# Mutating a minibinder against a Streptomycetaceae pentapeptide repeat protein

Target, a pentapeptide repeats family protein (possibly one domain of it): MDRQQGHPRRLPRLQADGRHAEDVTLDDVLFENCKLDYSTFTRVRTVGPLIFSQCFLRETTFDAADLSTAAFEGCDLRLAEFGGGTYRHLDLRGNDLSQLRGLASLKQVIIDHGQTPQLAEALAAELDVTYGEDLDDK

Starting minibinder, 65 residues: MSDDDIEQSIITKRKDGVTYRIEFTKKGITLIPSGEGEPDLEDPDLLAIMKLSLSYWLEEIRKNQ

The site had three parts. Binder strand 1 paired with the target strand around Leu30 and Glu32. Strand 3 lay against the target's N-terminal loop at Pro8 and Arg9. The binder helix covered a largely hydrophobic patch including target Leu14, Val24, Phe31 and Phe41.

All structures and binding effects here came from computation rather than measurement. Each trial was compared with the best design so far, the reference, and its mutations were carried forward only if it became the new reference. Residues belong to the binder unless marked as the target's.

## Trial 1: Asp4→Arg + Arg21→His + Pro33→Val

With these mutations, predicted affinity increased, and the variant became the reference. Arg21 in strand 2 had only grazed target Glu32, and Pro33 in strand 3 had grazed the target's N-terminal loop. None of the new residues made a lasting contact. The binder repositioned and Ser9 lost a hydrogen bond to target Glu32, so the contacts did not explain the gain.

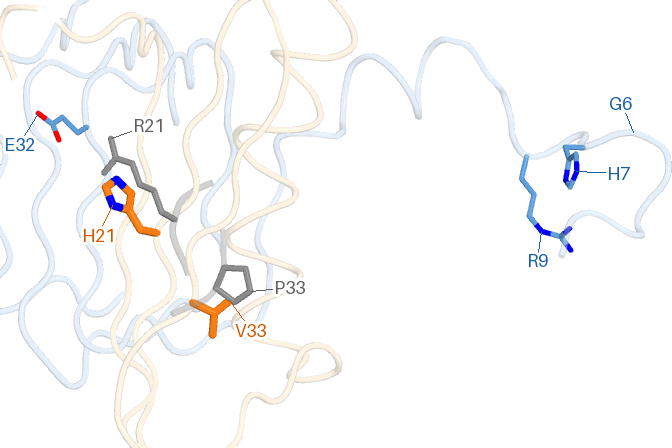
Pro33→Val and Arg21→His near target Gly6, His7, Arg9 and Glu32, with old side chains gray, new ones orange and target residues blue. Each close-up shows one of several predicted models, with close polar atoms joined by dashes; a bond that most other predictions lack is treated as absent in the text.

## Trial 2: Glu7→Tyr + Lys13→His + Glu59→Ala

This set greatly weakened modelled binding, leaving no reliable complex to inspect. Lys13 in strand 1 had lain against target Asp28 and paired with its backbone, whereas both glutamates were peripheral. Disturbing that strand was a plausible cause, though no mutation was isolated.

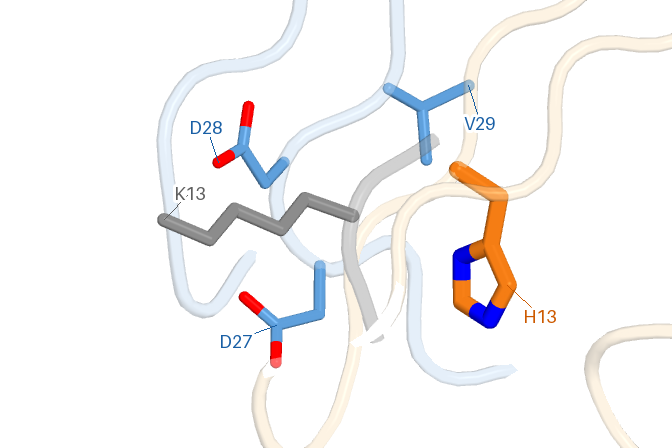
Lys13→His, overlaid on the earlier pose, beside target Asp27, Asp28 and Val29.

## Trial 3: Leu31→Val

Leu31→Val alone improved predicted affinity and was carried forward. Neither residue held a steady contact from this strand 3 position, and a few contacts elsewhere disappeared. The interface offered no explanation, although β-branched valine generally suits a strand better than leucine.

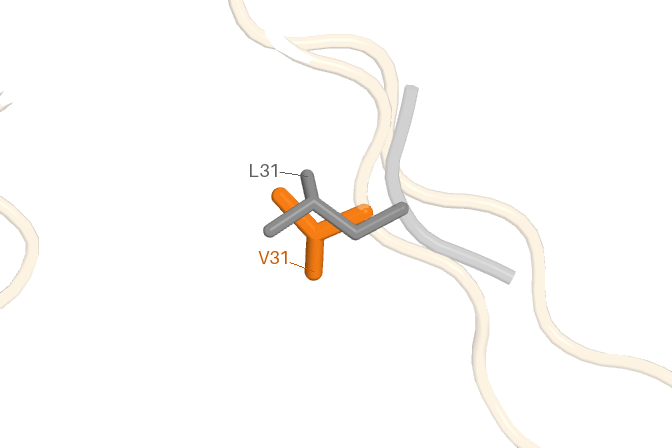
Leu31→Val, with no target residue close enough to draw.

## Trial 4: Ser9→Arg + Lys15→His + Ser53→Lys

After these changes, expected affinity fell sharply, and no dependable binding mode emerged. Ser9 had paired with the backbone of target Glu32, Lys15's backbone had bonded to target Asp27, and helix residue Ser53 had brushed target Cys34 and Leu36. Two long, charged side chains replacing serines may have crowded the interface.

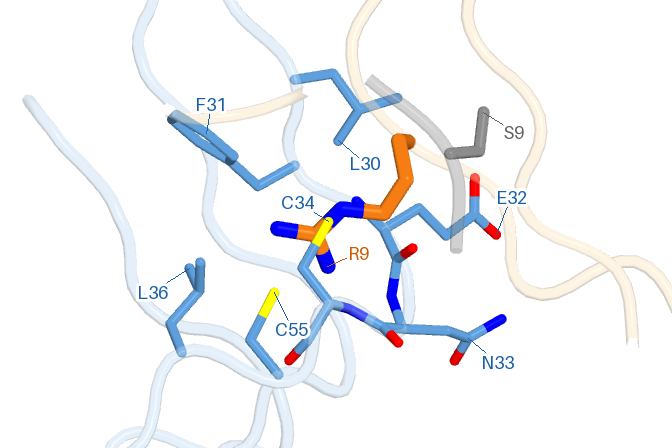
Ser9→Arg, overlaid on the earlier pose, with target Leu30 through Cys34, Leu36 and Cys55.

## Trial 5: Ile32→Lys + Leu47→Lys + Lys51→Gln

This combination strengthened modelled binding and became the reference. On the helix, Leu47 had contributed no stable contact, but Lys47 rested against target Pro12 and Leu14 and hydrogen-bonded to the backbone of target Arg13. Lys51 had skimmed target Gly18, while Gln51 met target Leu14 and Gln15 and bonded to the latter's backbone. Position 32 stayed unengaged.

Both new helix residues offered carbons for packing and a polar tip, which probably suited a loop with exposed backbone. Ile29 and Val31 also gained target Leu11, and Leu41 gained target Pro12.

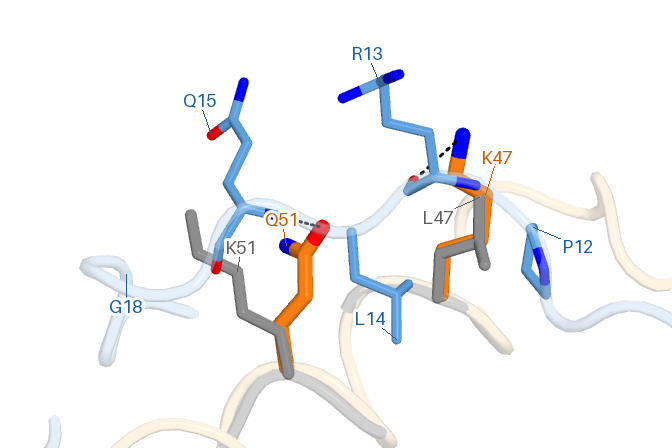
Lys51→Gln and Leu47→Lys, with the old binder overlaid on the new pose, near target Pro12 through Gln15 and Gly18.

## Trial 6: Ser2→Glu + Lys13→Met + Pro39→Tyr

Predicted affinity improved greatly here, and all three mutations were kept. Lys13 had paired with the backbone of target Asp27 and Asp28, whereas hydrophobic Met13 settled against target Val29. Position 2 stayed free, and loop residue Tyr39 only grazed target Arg9.

Strand 1 apparently slid by one residue, as Ile10 replaced Ser9 as the backbone partner of target Glu32. Ile6 also gained target Lys35 and Phe56. Methionine may have favored this register, but it was not tested alone.

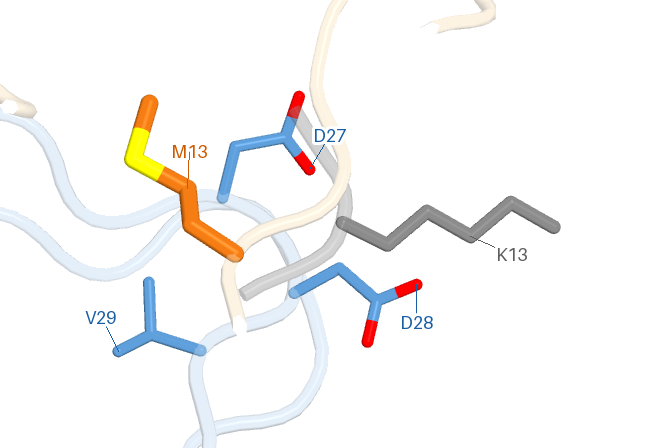
Lys13→Met, with the old binder overlaid on the new pose, beside target Asp27, Asp28 and Val29.

## Trial 7: Ile6→Thr + Ile10→Lys + Ser55→Ile

With these substitutions, expected affinity dropped steeply, and the binder could not be placed reliably. Ile6 had nestled among target Asn33, Lys35 and Phe56, Ile10 had paired with target Glu32, and Ser55 had been marginal. Losing both isoleucines may have cost hydrophobic packing and strand stability, even with a lysine placed near a glutamate.

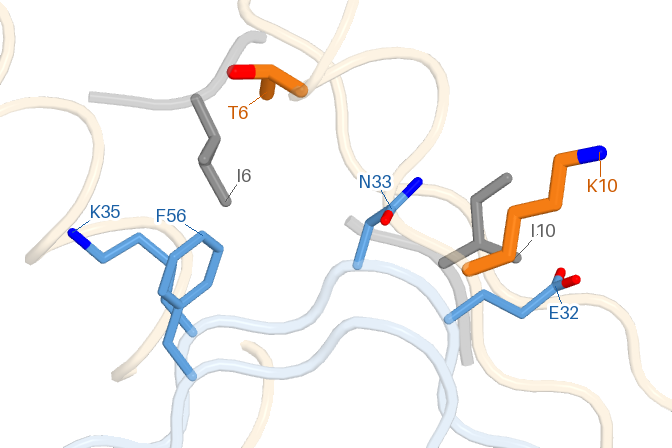
Ile10→Lys and Ile6→Thr near target Glu32, Asn33, Lys35 and Phe56.

## Trial 8: Ser34→Ala + Lys47→Leu + Ala48→Phe

These mutations made modelled binding much weaker. Leu47 lost the lysine's hold on target Pro12, Arg13 and Leu14. Phe48 added target Ala21 to the existing target Val24 contact, but the binder moved, and Ile29 and Val31 let go of target Leu11. Position 34 had been peripheral. A larger helix side chain apparently could not compensate for releasing the loop.

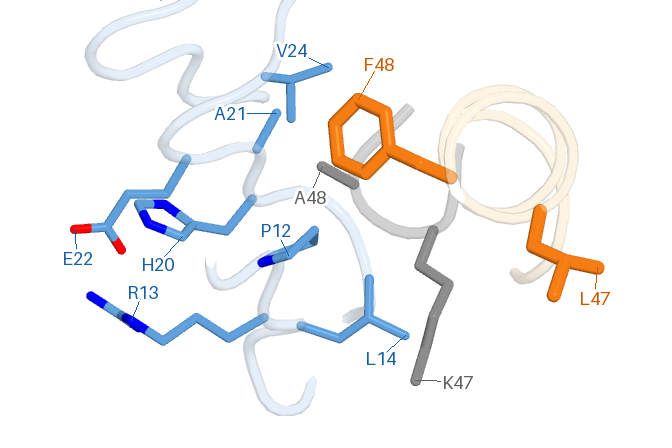
Ala48→Phe and Lys47→Leu near target Pro12 through Leu14, His20 through Glu22, and Val24.

## Trial 9: Glu2→Asp + Gly35→Glu + Tyr56→Leu

Computed affinity suffered badly with this set. Tyr56 had leaned on target Lys35, while Leu56 turned to target Leu36. Loop residue Glu35 reached target Arg3 and hydrogen-bonded to target His7, and position 2 stayed free. Those gains came with the loss of Gln8's bond to target Asn33 and Lys47's contact with target Pro12, which may have mattered more.

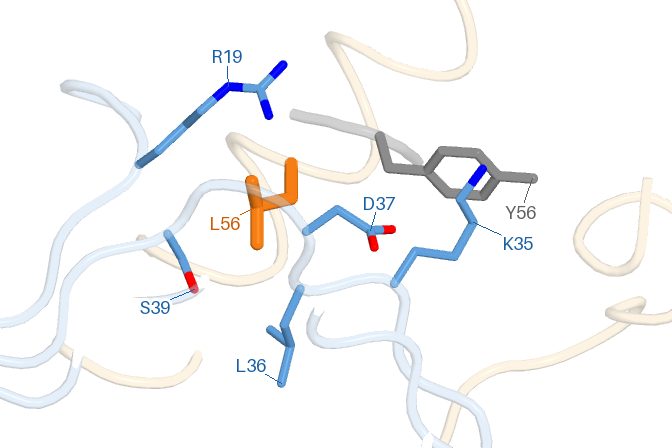
Tyr56→Leu with target Arg19, Lys35, Leu36, Asp37 and Ser39.

## Trial 10: Ile6→Tyr + Gly35→His + Ile49→Met

Here predicted affinity decreased markedly. Tyr6 kept the isoleucine's partners and added a bond to the backbone of target Gln54. Met49 kept target Phe31 and added target Leu26, while His35 engaged nothing. However, Gln8 lost target Asn33, and Arg14 switched backbone partners from target Asp28 to Asp27. Strand pairing may have been strained, or the loop may have needed glycine's flexibility.

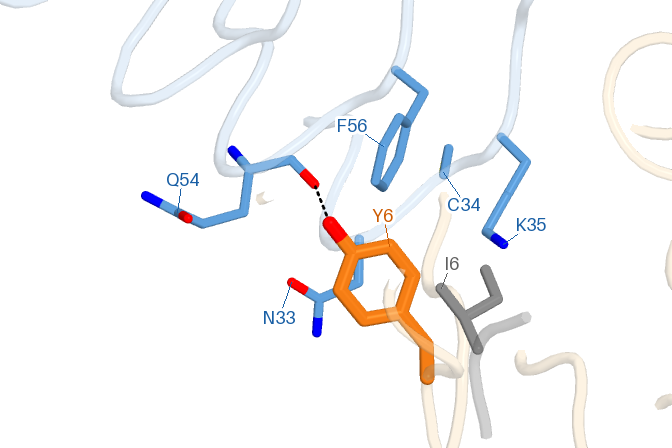
Ile6→Tyr with target Asn33, Cys34, Lys35, Gln54 and Phe56.

## Trial 11: Glu2→Asp + Val31→Leu + Glu42→Asp

This trio weakened modelled binding. Val31 had by now paired with the backbone of target Arg9 and touched target Leu11, and Leu31 did neither. Ile29, Lys32 and Leu41 also lost contacts with that loop. Both acidic positions were at most peripheral, so the result agreed with trial 3's preference for valine.

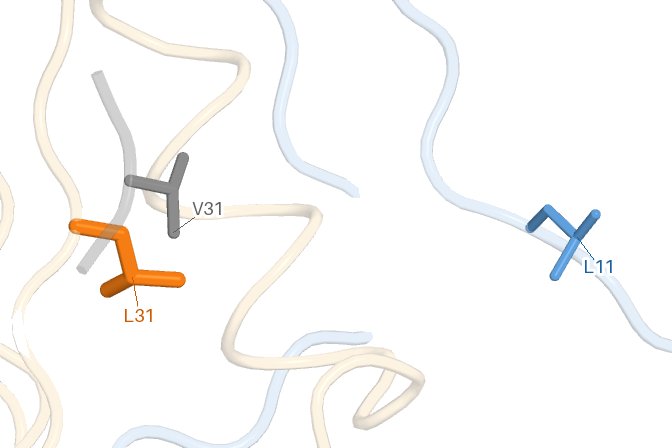
Val31→Leu beside target Leu11.

## Trial 12: Met13→Leu + Leu52→Phe + Ser55→Thr

Predicted affinity was far lower for this variant. Leu13 only skimmed target Val29, where methionine had sat firmly. On the helix, Leu52 had fitted among target Arg19, His20, Ala21, Phe31 and Phe41. Phe52 gave up the first two and reached target Leu36, while position 55 remained marginal. The binder shifted and lost N-terminal loop contacts, perhaps displaced by the ring.

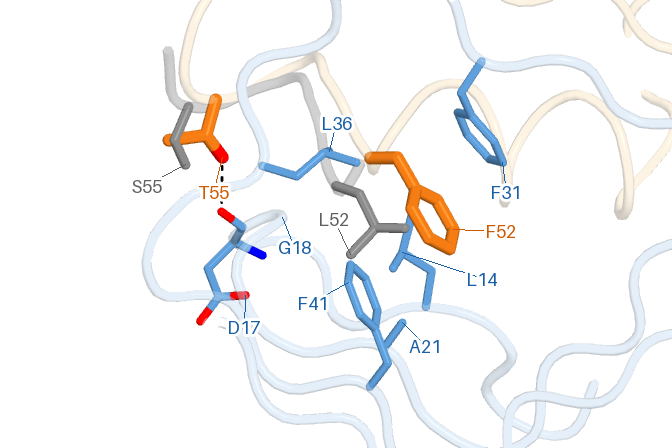
Leu52→Phe and Ser55→Thr with target Leu14, Asp17, Gly18, Ala21, Phe31, Leu36 and Phe41.

## Trial 13: Arg4→Asp + Met13→Lys + Lys47→Leu

With these three reversions, expected affinity fell substantially. Asp4 removed a like-charge approach to target Arg58 and Arg78 but formed no contact. Lys13 left target Val29 for Asp28, Ser9 paired with target Glu32 again, and Ile6 lost target Lys35 and Phe56. The old register's return supported a role for Met13, although Leu47 also released the target loop again.

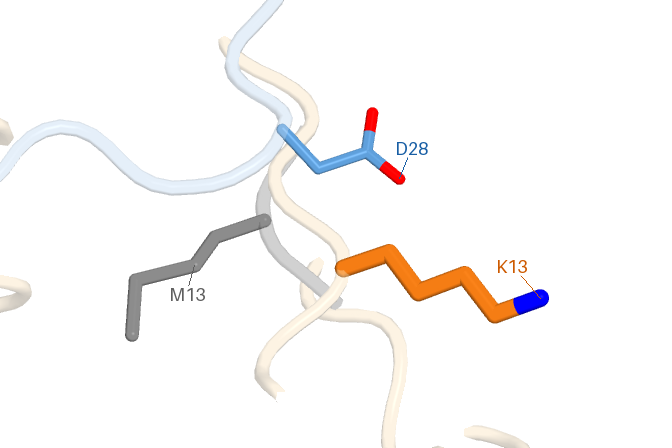
Met13→Lys, with the old binder overlaid on the new pose, beside target Asp28.

## Trial 14: Leu52→Tyr

This single mutation greatly weakened modelled binding. Tyr52 kept target Phe31 and Phe41 but lost target Arg19, His20 and Ala21. Lys32, Leu41 and Gln51 lost loop contacts too. The pocket seemed shaped for leucine, with a long, rigid ring fitting poorly despite the aromatic neighbors.

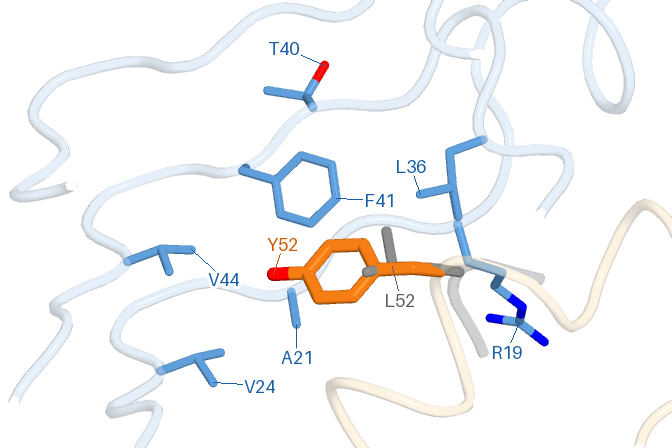
Leu52→Tyr among target Arg19, Ala21, Val24, Leu36, Thr40, Phe41 and Val44.

## Trial 15: Asp3→Gln + Ile11→Phe + Gln51→Leu

Computed affinity declined steeply with these changes. Leu51 still met target Leu14 but, lacking an amide, could not keep the side-chain bond to target Gln15. In strand 1, Phe11 retained target Phe31 but lost the isoleucine's contact with target Cys34. Gln3 newly reached target Phe56, yet the binder moved and the N-terminal loop contacts thinned.

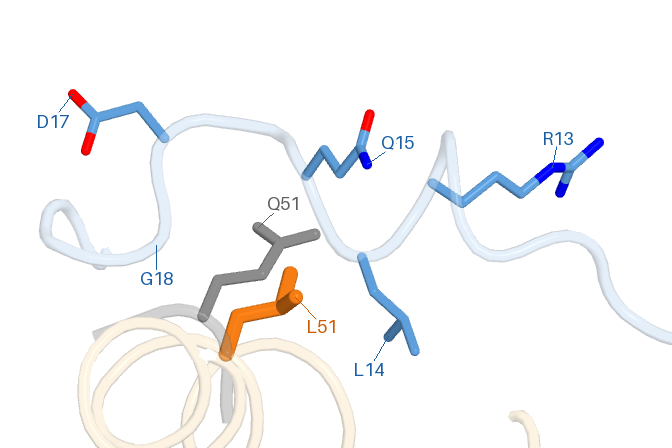
Gln51→Leu near target Arg13, Leu14, Gln15, Asp17 and Gly18.

## Trial 16: Asp3→Met + Thr30→Ser + Leu52→Phe

Under these mutations, affinity was predicted to drop a long way. Met3 gained target Phe56 and a backbone bond to target Lys35, while position 30 stayed unengaged. Phe52 traded target Phe31 for Leu36 and Ser39. The binder shifted, and Ile29 and Val31 lost target Leu11, again suggesting that a ring at 52 unsettled the wider interface.

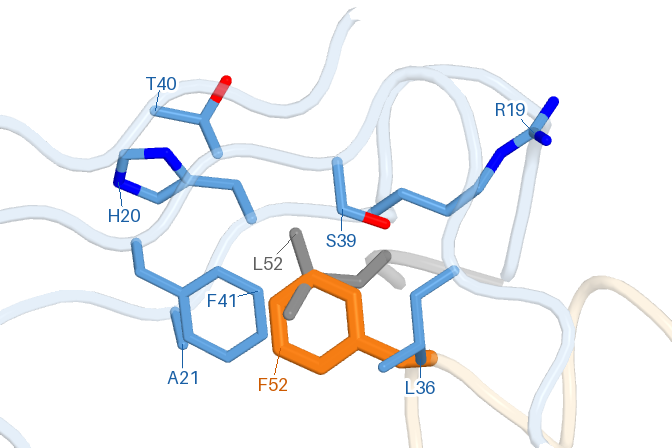
Leu52→Phe among target Arg19 through Ala21, Leu36, and Ser39 through Phe41.

## Trial 17: Ser9→Gln + Val31→Tyr + Leu52→Trp

This combination left modelled binding far weaker. Gln9 stayed against target Cys34 but bonded to the backbone of target Lys35 instead of Asn33. Tyr31 lost the pairing with target Arg9 and only grazed target Leu11. Trp52 reached target Val24, Leu26 and Val44 but abandoned target Arg19 and His20, while Asp45 lost target Thr25. Any of these enlargements could have been responsible.

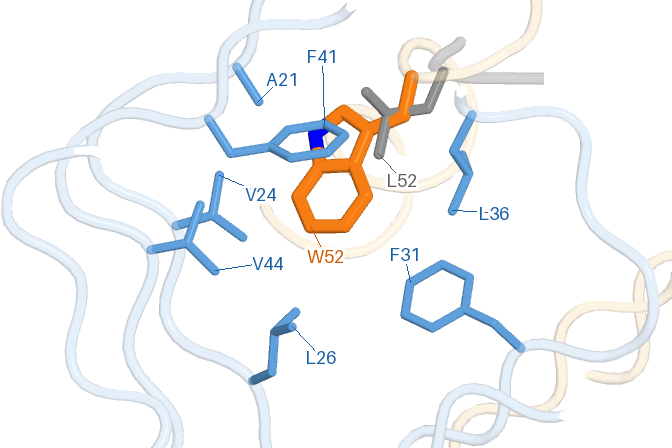
Leu52→Trp among target Ala21, Val24, Leu26, Phe31, Leu36, Phe41 and Val44.

## Trial 18: Ser9→Ile

Ser9→Ile by itself sharply reduced predicted affinity, and no trustworthy complex was obtained. Ser9 had sat against target Cys34 and hydrogen-bonded to the backbone of target Asn33. Isoleucine removed the hydroxyl and added bulk. Since polar arginine and glutamine also appeared in much poorer variants, small size probably mattered here.

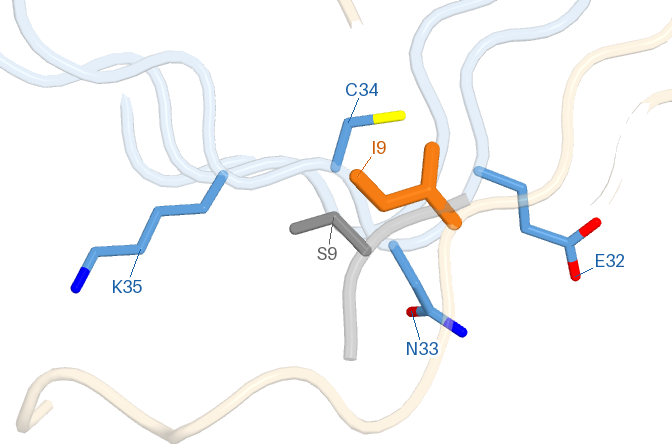
Ser9→Ile beside target Glu32, Asn33, Cys34 and Lys35.

## The final design

The best design was the trial 6 variant: MEDRDIEQSIITMRKDGVTYHIEFTKKGITVKVSGEGEYDLEDPDLKAIMQLSLSYWLEEIRKNQ

It carried the mutations of trials 1, 3, 5 and 6. Its interface was modelled with confidence, and its predicted binding was far better than the starting design's.

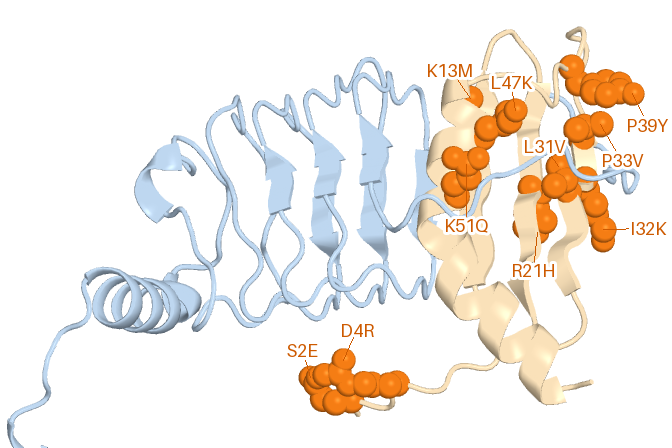
The final complex, with the target pale blue, the binder pale orange and side chains that differ from the start as orange spheres.

## What this target wants from a binder

Along strand 1, the predictions favored backbone pairing of Ile10, Thr12 and Arg14 with target Glu32, Leu30 and Asp28. That register went with methionine at 13 against target Val29, and isoleucines at 6 and 11 near target Phe56 and Phe31. Position 9 favored small, hydrogen-bonding serine.

On the helix, they favored leucine at 52, in the pocket by target Phe31 and Phe41. For the target's N-terminal loop, they favored compact valine at 31, plus Lys47 and Gln51, whose polar tips could bond to its backbone. The clearest evidence concerned positions 9, 31 and 52, as the rest changed only in combinations or not at all.

The predictions argued against aromatic rings at 52, bulk at 9 or 31, and leucine at 47 or 51. Extra local contacts were a poor trade when they came with disturbed strand pairing or a looser hold on target His7, Leu11 and Pro12.